The target is RecO, a DNA repair protein from the Microgenomates group, and the binder is a nanobody. Every structure and binding outcome here is inferred by computation, not observed.

Target sequence, possibly a single domain: MTSYTDQGVVIKRSNFGEADRIITLFTQNHGKVTVIARGVRKPTSKRAGSIELFNLIKASFIKGRGELDTLGEVQSLETFSTWRKHLGRVNIAYQLVEIIDKITPDHQPHPKVFAMLLKFLSEIGNLKIDWELEIGNWKLQILQDLGYWPEDKIFVKDIDQFIENLINRPLHSPKLLHKIRH

Starting nanobody, numbered sequentially along its chain: QVQLVESGGGSVQAGGSLRLSCVASGDISNVLEYGWFRQAPGKEREGVAALITVLGKTYYADSVKGRFTVSLDNAKNTVYLQMNSLKPEDTALYYCAASFDVLKGGLRPSDYAYWGQGTQVTVSA

Modelled complex:
């Protein structure tokens, strides 16, 4: 069995079958990967809390015969607990991971974007109430590191509209935040 | 490929202060944790402090808590160790170390891939 170890942020997850989950990780060295986490919905599971959305984990990944590799051992490294009970701040985390999920190809490493995502997630709890400019700057930095905007050119557009045009589909998380506020 | 160069060591009387610097160069955008270590004559290298770069979290050995502070200046790519209320038992060769992984307060030398050559700190009674 071929396996590897990496660190990654849980950016998407869904239930699978009776006891399993499918999770998408944005990893430091292996890009965006989607794997099956077996048995994590069982009452006796010790891994369920470690694979919560937005967690930074260290994990092993086991090549399977099927379409998805299997998530092996997991160590929780950071849970970003300071803002999880604040609906508006949780929505910021959803916006960041949605962009990464929709704009990055599978298995393509982006170590700078990985480090940037960790930084932004850690800072959500410290944002001032009028955070829209700062979040926009975070999104722009992600685009710049991915090569979708030059670092030496001023950005004067609606960042969410720009990203939607780039990926040719809507971003759902920003629209939800707008509805919550109103 | 990360290069680390320490400076700021020297001799000081007990109760004094020193600030060590560690300038990082090379593939430093991939560094996610820095550590400070020390080795006194006849002893094993021990972890002193660690900083997770992008998360801003700091960790300290119990023997230095409240006296030492680790910090990072991203603009200068420099990690600092501010050492206050120094004691003779703080006398050691101090090393800076770097890791591409988040180590969650890595104070074990085996967790780090990149090392400086060290700077001597001597604290007189």
């Amino acid at each position: 069995m071929t396996s590897y170890t990496d660190q990654g942020v849980v950016i998407k997850r869904s239930n699978f079958g009776e006891a399993d989950r499918i999770i998408t990780l944005f990893t430091q060295n292996h890009g965006k990967v989607t794997v099956i986490a077996r048995g994590v919905r069982k009452p006796t599971s010790k891994r369920a809390g470690s694979i919560e959305l937005f967690n930074l984990i260290k994990a092993s990944f086991i090549k399977g015969r099927g379409e998805l590799d299997t998530l092996g051992e997991v160590q929780s490294l950071e849970t970003f607990s300071t803002w999880r009970k604040h609906l508006g701040r949780v929505n910021i985390a959803y916006q960041l991971v949605e962009i990464i999920d929709k704009i990055t190809p599978d298995h393509q490493p982006h170590p700078k974007v990985f480090a940037m995502l960790l930084k932004f997630l850690s800072e959500i709890g410290n944002l001032k109430i009028d955070w829209e400019l700062e979040i926009g700057n975070w999104k722009l930095q992600i685009l710049q590191d991915l090569g979708y905007w030059p670092e030496d050119k001023i950005f004067v557009k609606d960042i969410d509209q720009f990203i939607e045009n780039l990926i040719n589909r809507p971003l759902h998380s920003p629209k939800l935040l707008h509805k919550i506020r109103h | 490929q990360v290069q680390l160069v320490e400076s700021g060591g020297g001799s000081v009387q007990a109760g004094g202060s020193l600030r060590l610097s560690c300038v990082a160069s090379g593939d430093i955008s991939n560094v996610l944790e820095y550590g400070w270590f020390r080795q006194a004559p006849g002893k094993e290298r021990e972890g002193v402090a660690a900083l997770i770069t992008v998360l801003g979290k700091t960790y300290y050995a119990d023997s230095v808590k409240g006296r030492f502070t680790v910090s990072l200046d991203n603009a200068k790519n420099t990690v600092y160790l501010q050492m206050n209320s120094l004691k003779p038992e703080d006398t050691a060769l101090y090393y800076c170390a770097a890791s591409f992984d988040v180590l969650k307060g890595g104070l074990r030398p085996s967790d780090y891939a990149y090392w400086g050559q060290g700077t001597q700190v001597t604290v007189s009674a």

The site on RecO spans strand residues Gln7, Leu56 and Gln75 to Glu78, loop residues Gln28 and Phe80, and helical residues Phe114, Ala115, Leu118, Lys119 and Ser122. The nanobody initially reaches it through Ser29 and Leu32 in CDR1, Val54, Leu55 and Lys57 in CDR2, and Phe100, Asp101, Val102 and Lys104 in CDR3. Each variant carries substitutions in the nanobody and is compared with the baseline, the best design so far.

Q: What does L32F/L55I/D101N do to the starting design?

A: It scores far below the baseline, with no reliable binding pose. Originally, binder Leu32 rests on target Phe114, Leu55 on Glu78, Phe80 and Leu118, and Asp101 on Gln7. Added bulk or altered branching may spoil the fit, but no single substitution can be blamed.

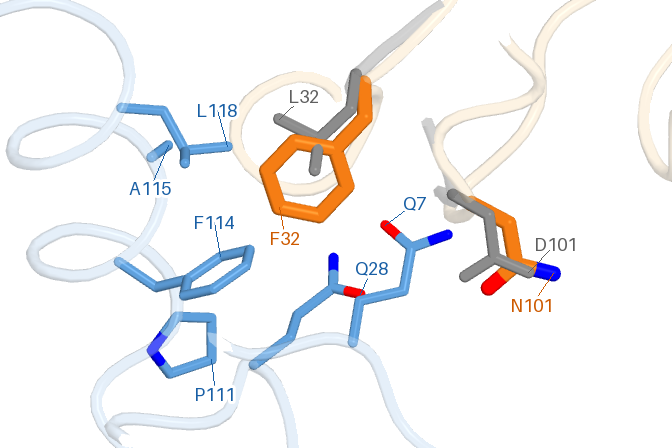
L32F and D101N overlaid on the baseline pose near target Gln7 and Phe114, with old side chains gray, new ones orange and target residues blue. Each close-up shows one of several predicted models, with close polar atoms joined by dashes; the description keeps to bonds found in a majority of the models.

Q: How does V54D/L55P fare?

A: Predicted binding is far weaker, and no dependable pose emerges. Binder Val54 normally lies against target Ala115, Leu118 and Lys119, its backbone hydrogen-bonded to Ser122. Aspartate would bring charge to a largely nonpolar contact, while proline could distort CDR2.

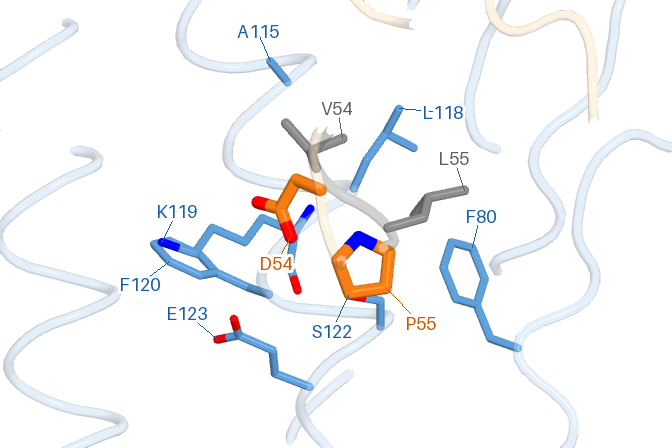
V54D and L55P overlaid on the baseline pose near target Phe80, Leu118 and Lys119.

Q: What about D101V/S110G in CDR3?

A: It ranks better and becomes the baseline. Binder Asp101 packed against target Gln7, whereas valine only grazes Gln7 and Gln28. Position 110 makes no lasting contact either way. Shedding a charge at the interface may help, but the two substitutions are not separated.

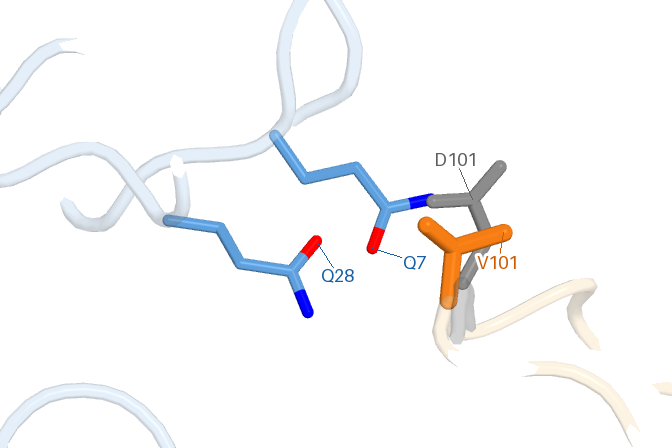
D101V beside target Gln7 and Gln28.

Q: How does F100L compare?

A: Predicted affinity is essentially unchanged, so the baseline stays. Both residues hydrogen-bond to target Gln28 through the backbone, which probably explains why the aromatic ring is dispensable.

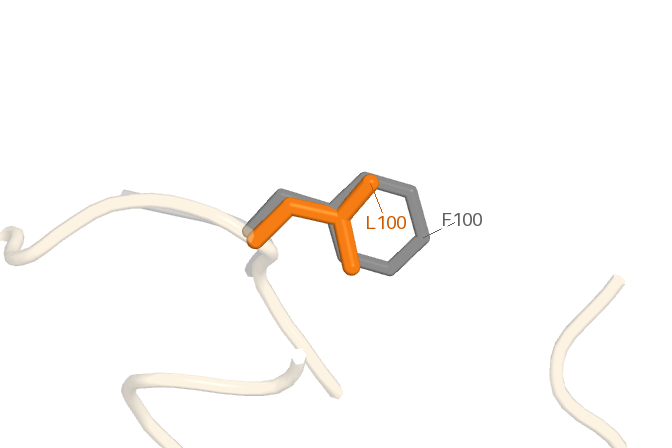
F100L, with no target residue close enough to draw.

Q: What happens with E33T in CDR1?

A: Predicted affinity increases greatly, and this variant is carried forward. Neither glutamate nor threonine holds a steady contact with RecO, though binder Val54 now packs on target Ala115, as it did at the start. The benefit may be indirect, with a smaller, uncharged residue helping the loops settle.

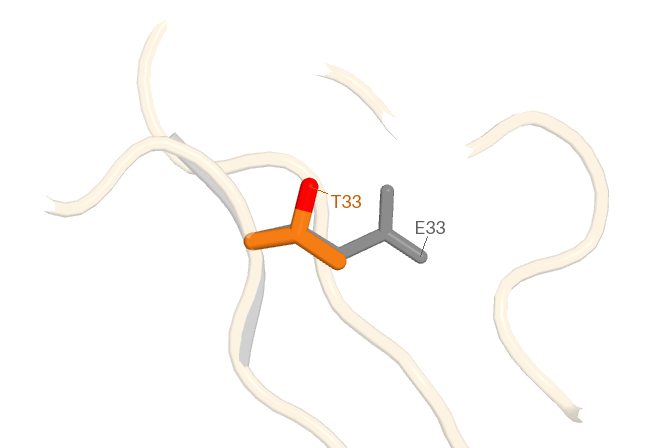
E33T, with no target residue within drawing range.

Q: Where does L55H/V102M/K104F land?

A: It ranks far worse, without a credible pose. Besides replacing binder Leu55, it changes Val102, which packs on target Leu56 and Leu77 and hydrogen-bonds through its backbone to Gln7. It also removes Lys104, which lies against target Leu77 and bonds to the Ser76 backbone, something a phenyl ring cannot do. Any of these changes could be responsible.

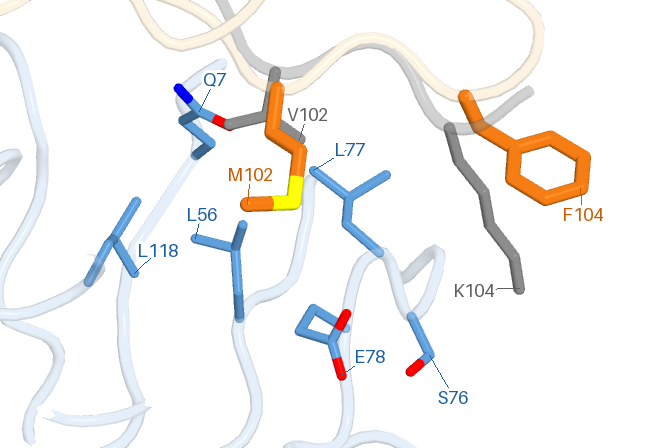
V102M and K104F near target Leu56, Ser76 and Leu77.

Q: And F100Y/V101D/R108Y?

A: This variant scores below the baseline. Binder Tyr100 keeps the backbone bond to target Gln28, Asp101 packs on Gln7 as valine does in the baseline, and position 108 has no stable contact before or after. Binder Leu32 even gains packing on target Phe114. The contacts do not explain the decline, though the returning charge at 101 is a suspect.

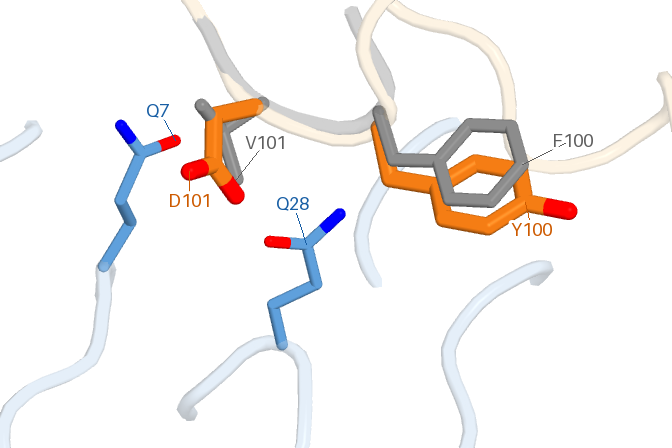
V101D and F100Y with target Gln7 and Gln28.

Q: What follows from L32I/L55Q/V102G?

A: Predicted affinity decreases sharply, and the pose becomes uncertain. Binder Leu32 only brushes the target in the baseline, so the other changes look more costly. Glutamine puts a polar group where Leu55 met target Phe80 and Leu118, and glycine removes the side chain that covered Leu56 and Leu77.

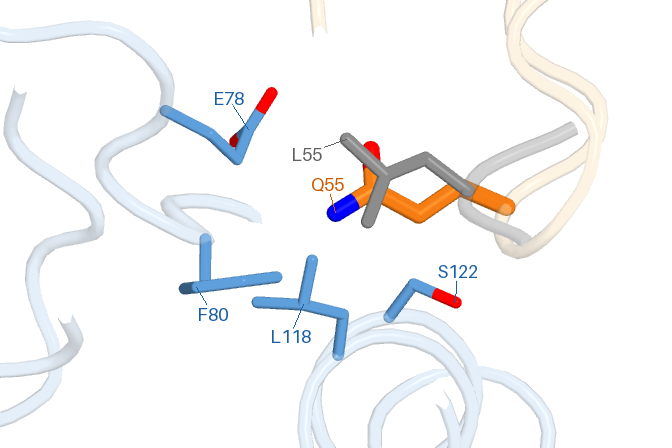
L55Q overlaid on the baseline pose near target Glu78, Phe80 and Leu118.

Q: How about L55E/V101S/V102T?

A: It scores far below the baseline and has no trustworthy pose. All three substitutions make nonpolar contact residues polar. Binder Glu55 could be repelled by target Glu78, while Thr102 keeps valine's shape but would offer a hydroxyl to target Leu56 and Leu77.

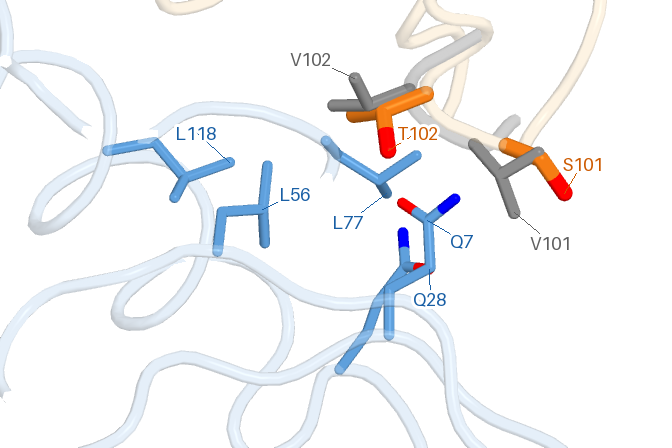
V102T and V101S overlaid on the baseline pose near target Gln7, Leu56 and Leu77.

Q: What does F100Y do alone?

A: It ranks about level with the baseline, which is retained. The backbone bond to target Gln28 persists, as it did with leucine. This suggests that the decline with F100Y/V101D/R108Y came from the other substitutions, or from the combination.

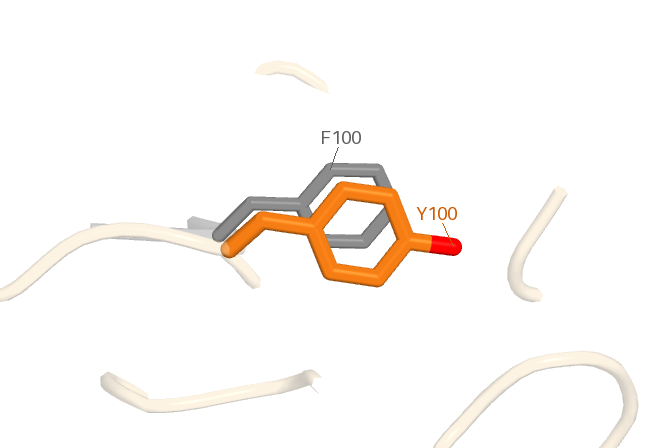
F100Y, with no target residue near enough to show.

Q: How does S29D/T53S/G105D perform?

A: Predicted binding is stronger, making this the new baseline. The three positions, one in each CDR, have no persistent target contact before or after; binder Ser29 had already lost its initial packing on target Lys112. Loop shape or overall charge may matter, but the contacts single out no cause.

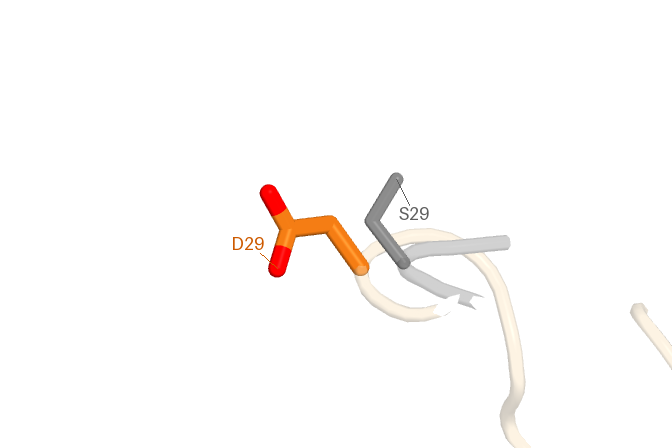
S29D, with no target residue in drawing range.

Q: What comes of L55M/F100L/V102Y?

A: It ranks far worse. Binder Met55 keeps target Glu78 and Phe80 but trades Leu118 for Ser122. Leu100 retains its backbone bond, and Tyr102 preserves valine's contacts while adding a hydrogen bond to target Glu78. Meanwhile, binder Val54 loses its packing on target Ala115, Leu118 and Lys119. The longer side chains at 55 and 102 may push CDR2 off the helix, a loss the new bond apparently cannot repay.

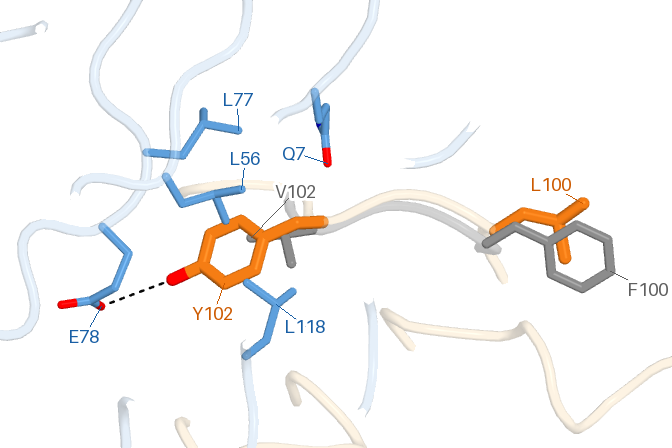
V102Y and F100L with target Leu56, Leu77 and Glu78.

Q: What is the effect of K104Y?

A: Predicted affinity decreases. Binder Lys104 hydrogen-bonds to the backbone of target Ser76 and packs on Leu77, whereas tyrosine only skims Gln75, Ser76 and Leu77. Lysine's flexible chain and terminal amine seem to suit this strand better than a rigid ring.

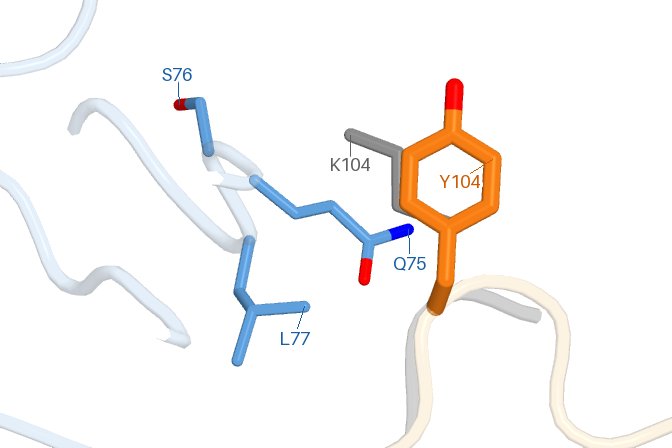
K104Y beside target Gln75, Ser76 and Leu77.

Q: Where does T33I/S53T/V101D fall?

A: It scores far below the baseline, with no convincing pose. Of the residues replaced, only binder Val101 has a steady partner, target Gln7. Aspartate there again accompanies a decline, but earlier designs held a pose with both Asp101 and Thr53. Ile33 may therefore contribute, although it is not tested alone.

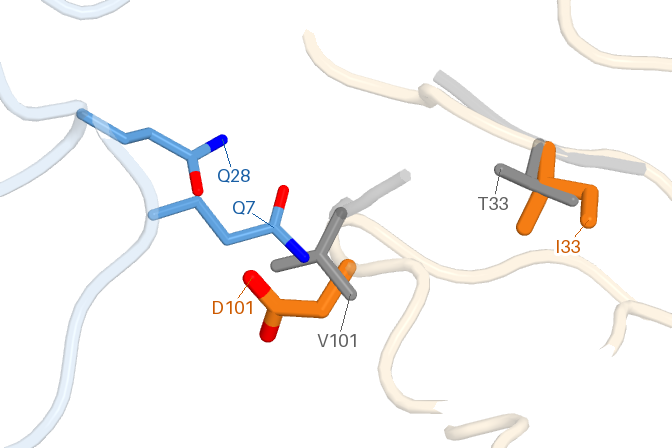
V101D and T33I overlaid on the baseline pose with target Gln7 and Gln28.

Q: What does V54R/L55Y/V101I bring?

A: Predicted binding is much weaker, and the pose is unresolved. Arginine and tyrosine could crowd the helix where binder Val54 and Leu55 fit, and arginine would place positive charge near target Lys119. The change at 101, beside target Gln7, is chemically milder, but its share is unknown.

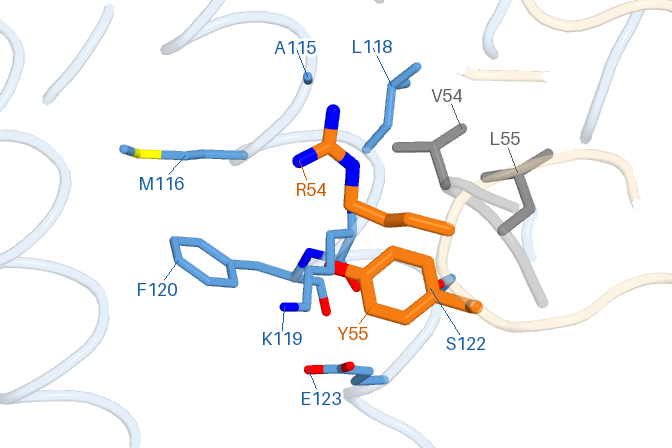
L55Y and V54R overlaid on the baseline pose near target Ala115, Leu118 and Lys119.

Q: And L32Y/V101L/K104E?

A: It ranks far worse. Binder Tyr32 packs on target Gln28, Phe114 and Ala115, which leucine only grazed, and Leu101 still meets Gln7. However, Glu104 bonds to target Gln75 in place of lysine's contacts with Ser76 and Leu77, and binder Val54 loses target Lys119. These losses plausibly outweigh the added packing.

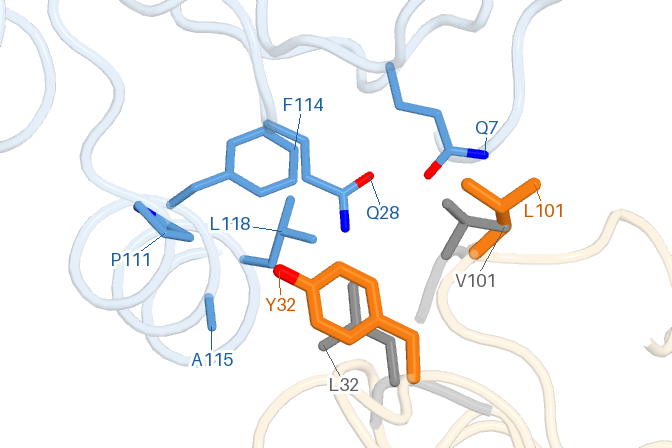
L32Y and V101L near target Gln7, Gln28, Phe114 and Ala115.

The best design overall carries S29D/E33T/T53S/D101V/G105D/S110G. It ranks far better than the start, and its interface is predicted with confidence.

Final sequence: QVQLVESGGGSVQAGGSLRLSCVASGDIDNVLTYGWFRQAPGKEREGVAALISVLGKTYYADSVKGRFTVSLDNAKNTVYLQMNSLKPEDTALYYCAASFVVLKDGLRPGDYAYWGQGTQVTVSA

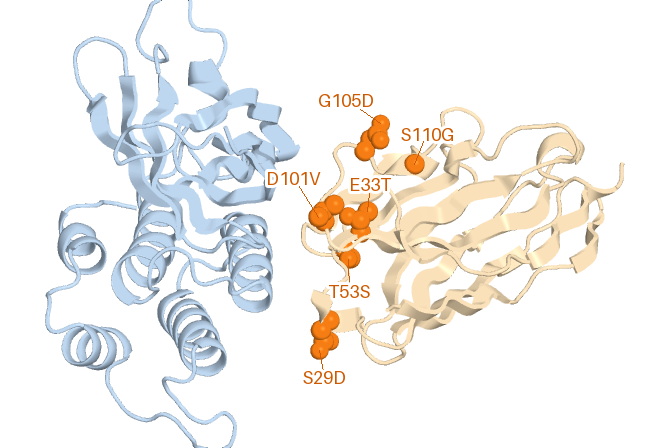
The final complex, with RecO pale blue, the nanobody pale orange and side chains that differ from the start as orange spheres.

So what does RecO want from a binder? In CDR2, the predictions favor compact nonpolar side chains: Val54 against target Ala115, Leu118 and Lys119, and Leu55 against Glu78, Phe80 and Leu118. Binder Lys57, never varied, supplies a salt bridge to target Glu78.

In CDR3, they favor Val102 on target Leu56 and Leu77 with its backbone bonded to Gln7, uncharged Val101 beside Gln7, and Lys104 reaching the Ser76 backbone. Position 100 binds target Gln28 through its backbone and accepts phenylalanine, leucine or tyrosine. Away from direct contact, threonine is strongly preferred to glutamate at binder position 33.

The predictions argue against replacing Lys104, restoring aspartate at 101, or making positions 54, 55 and 102 larger or more polar. Every variant that alters Leu55 ranks far worse, though each also carries other substitutions, so most of these cautions rest on combined changes.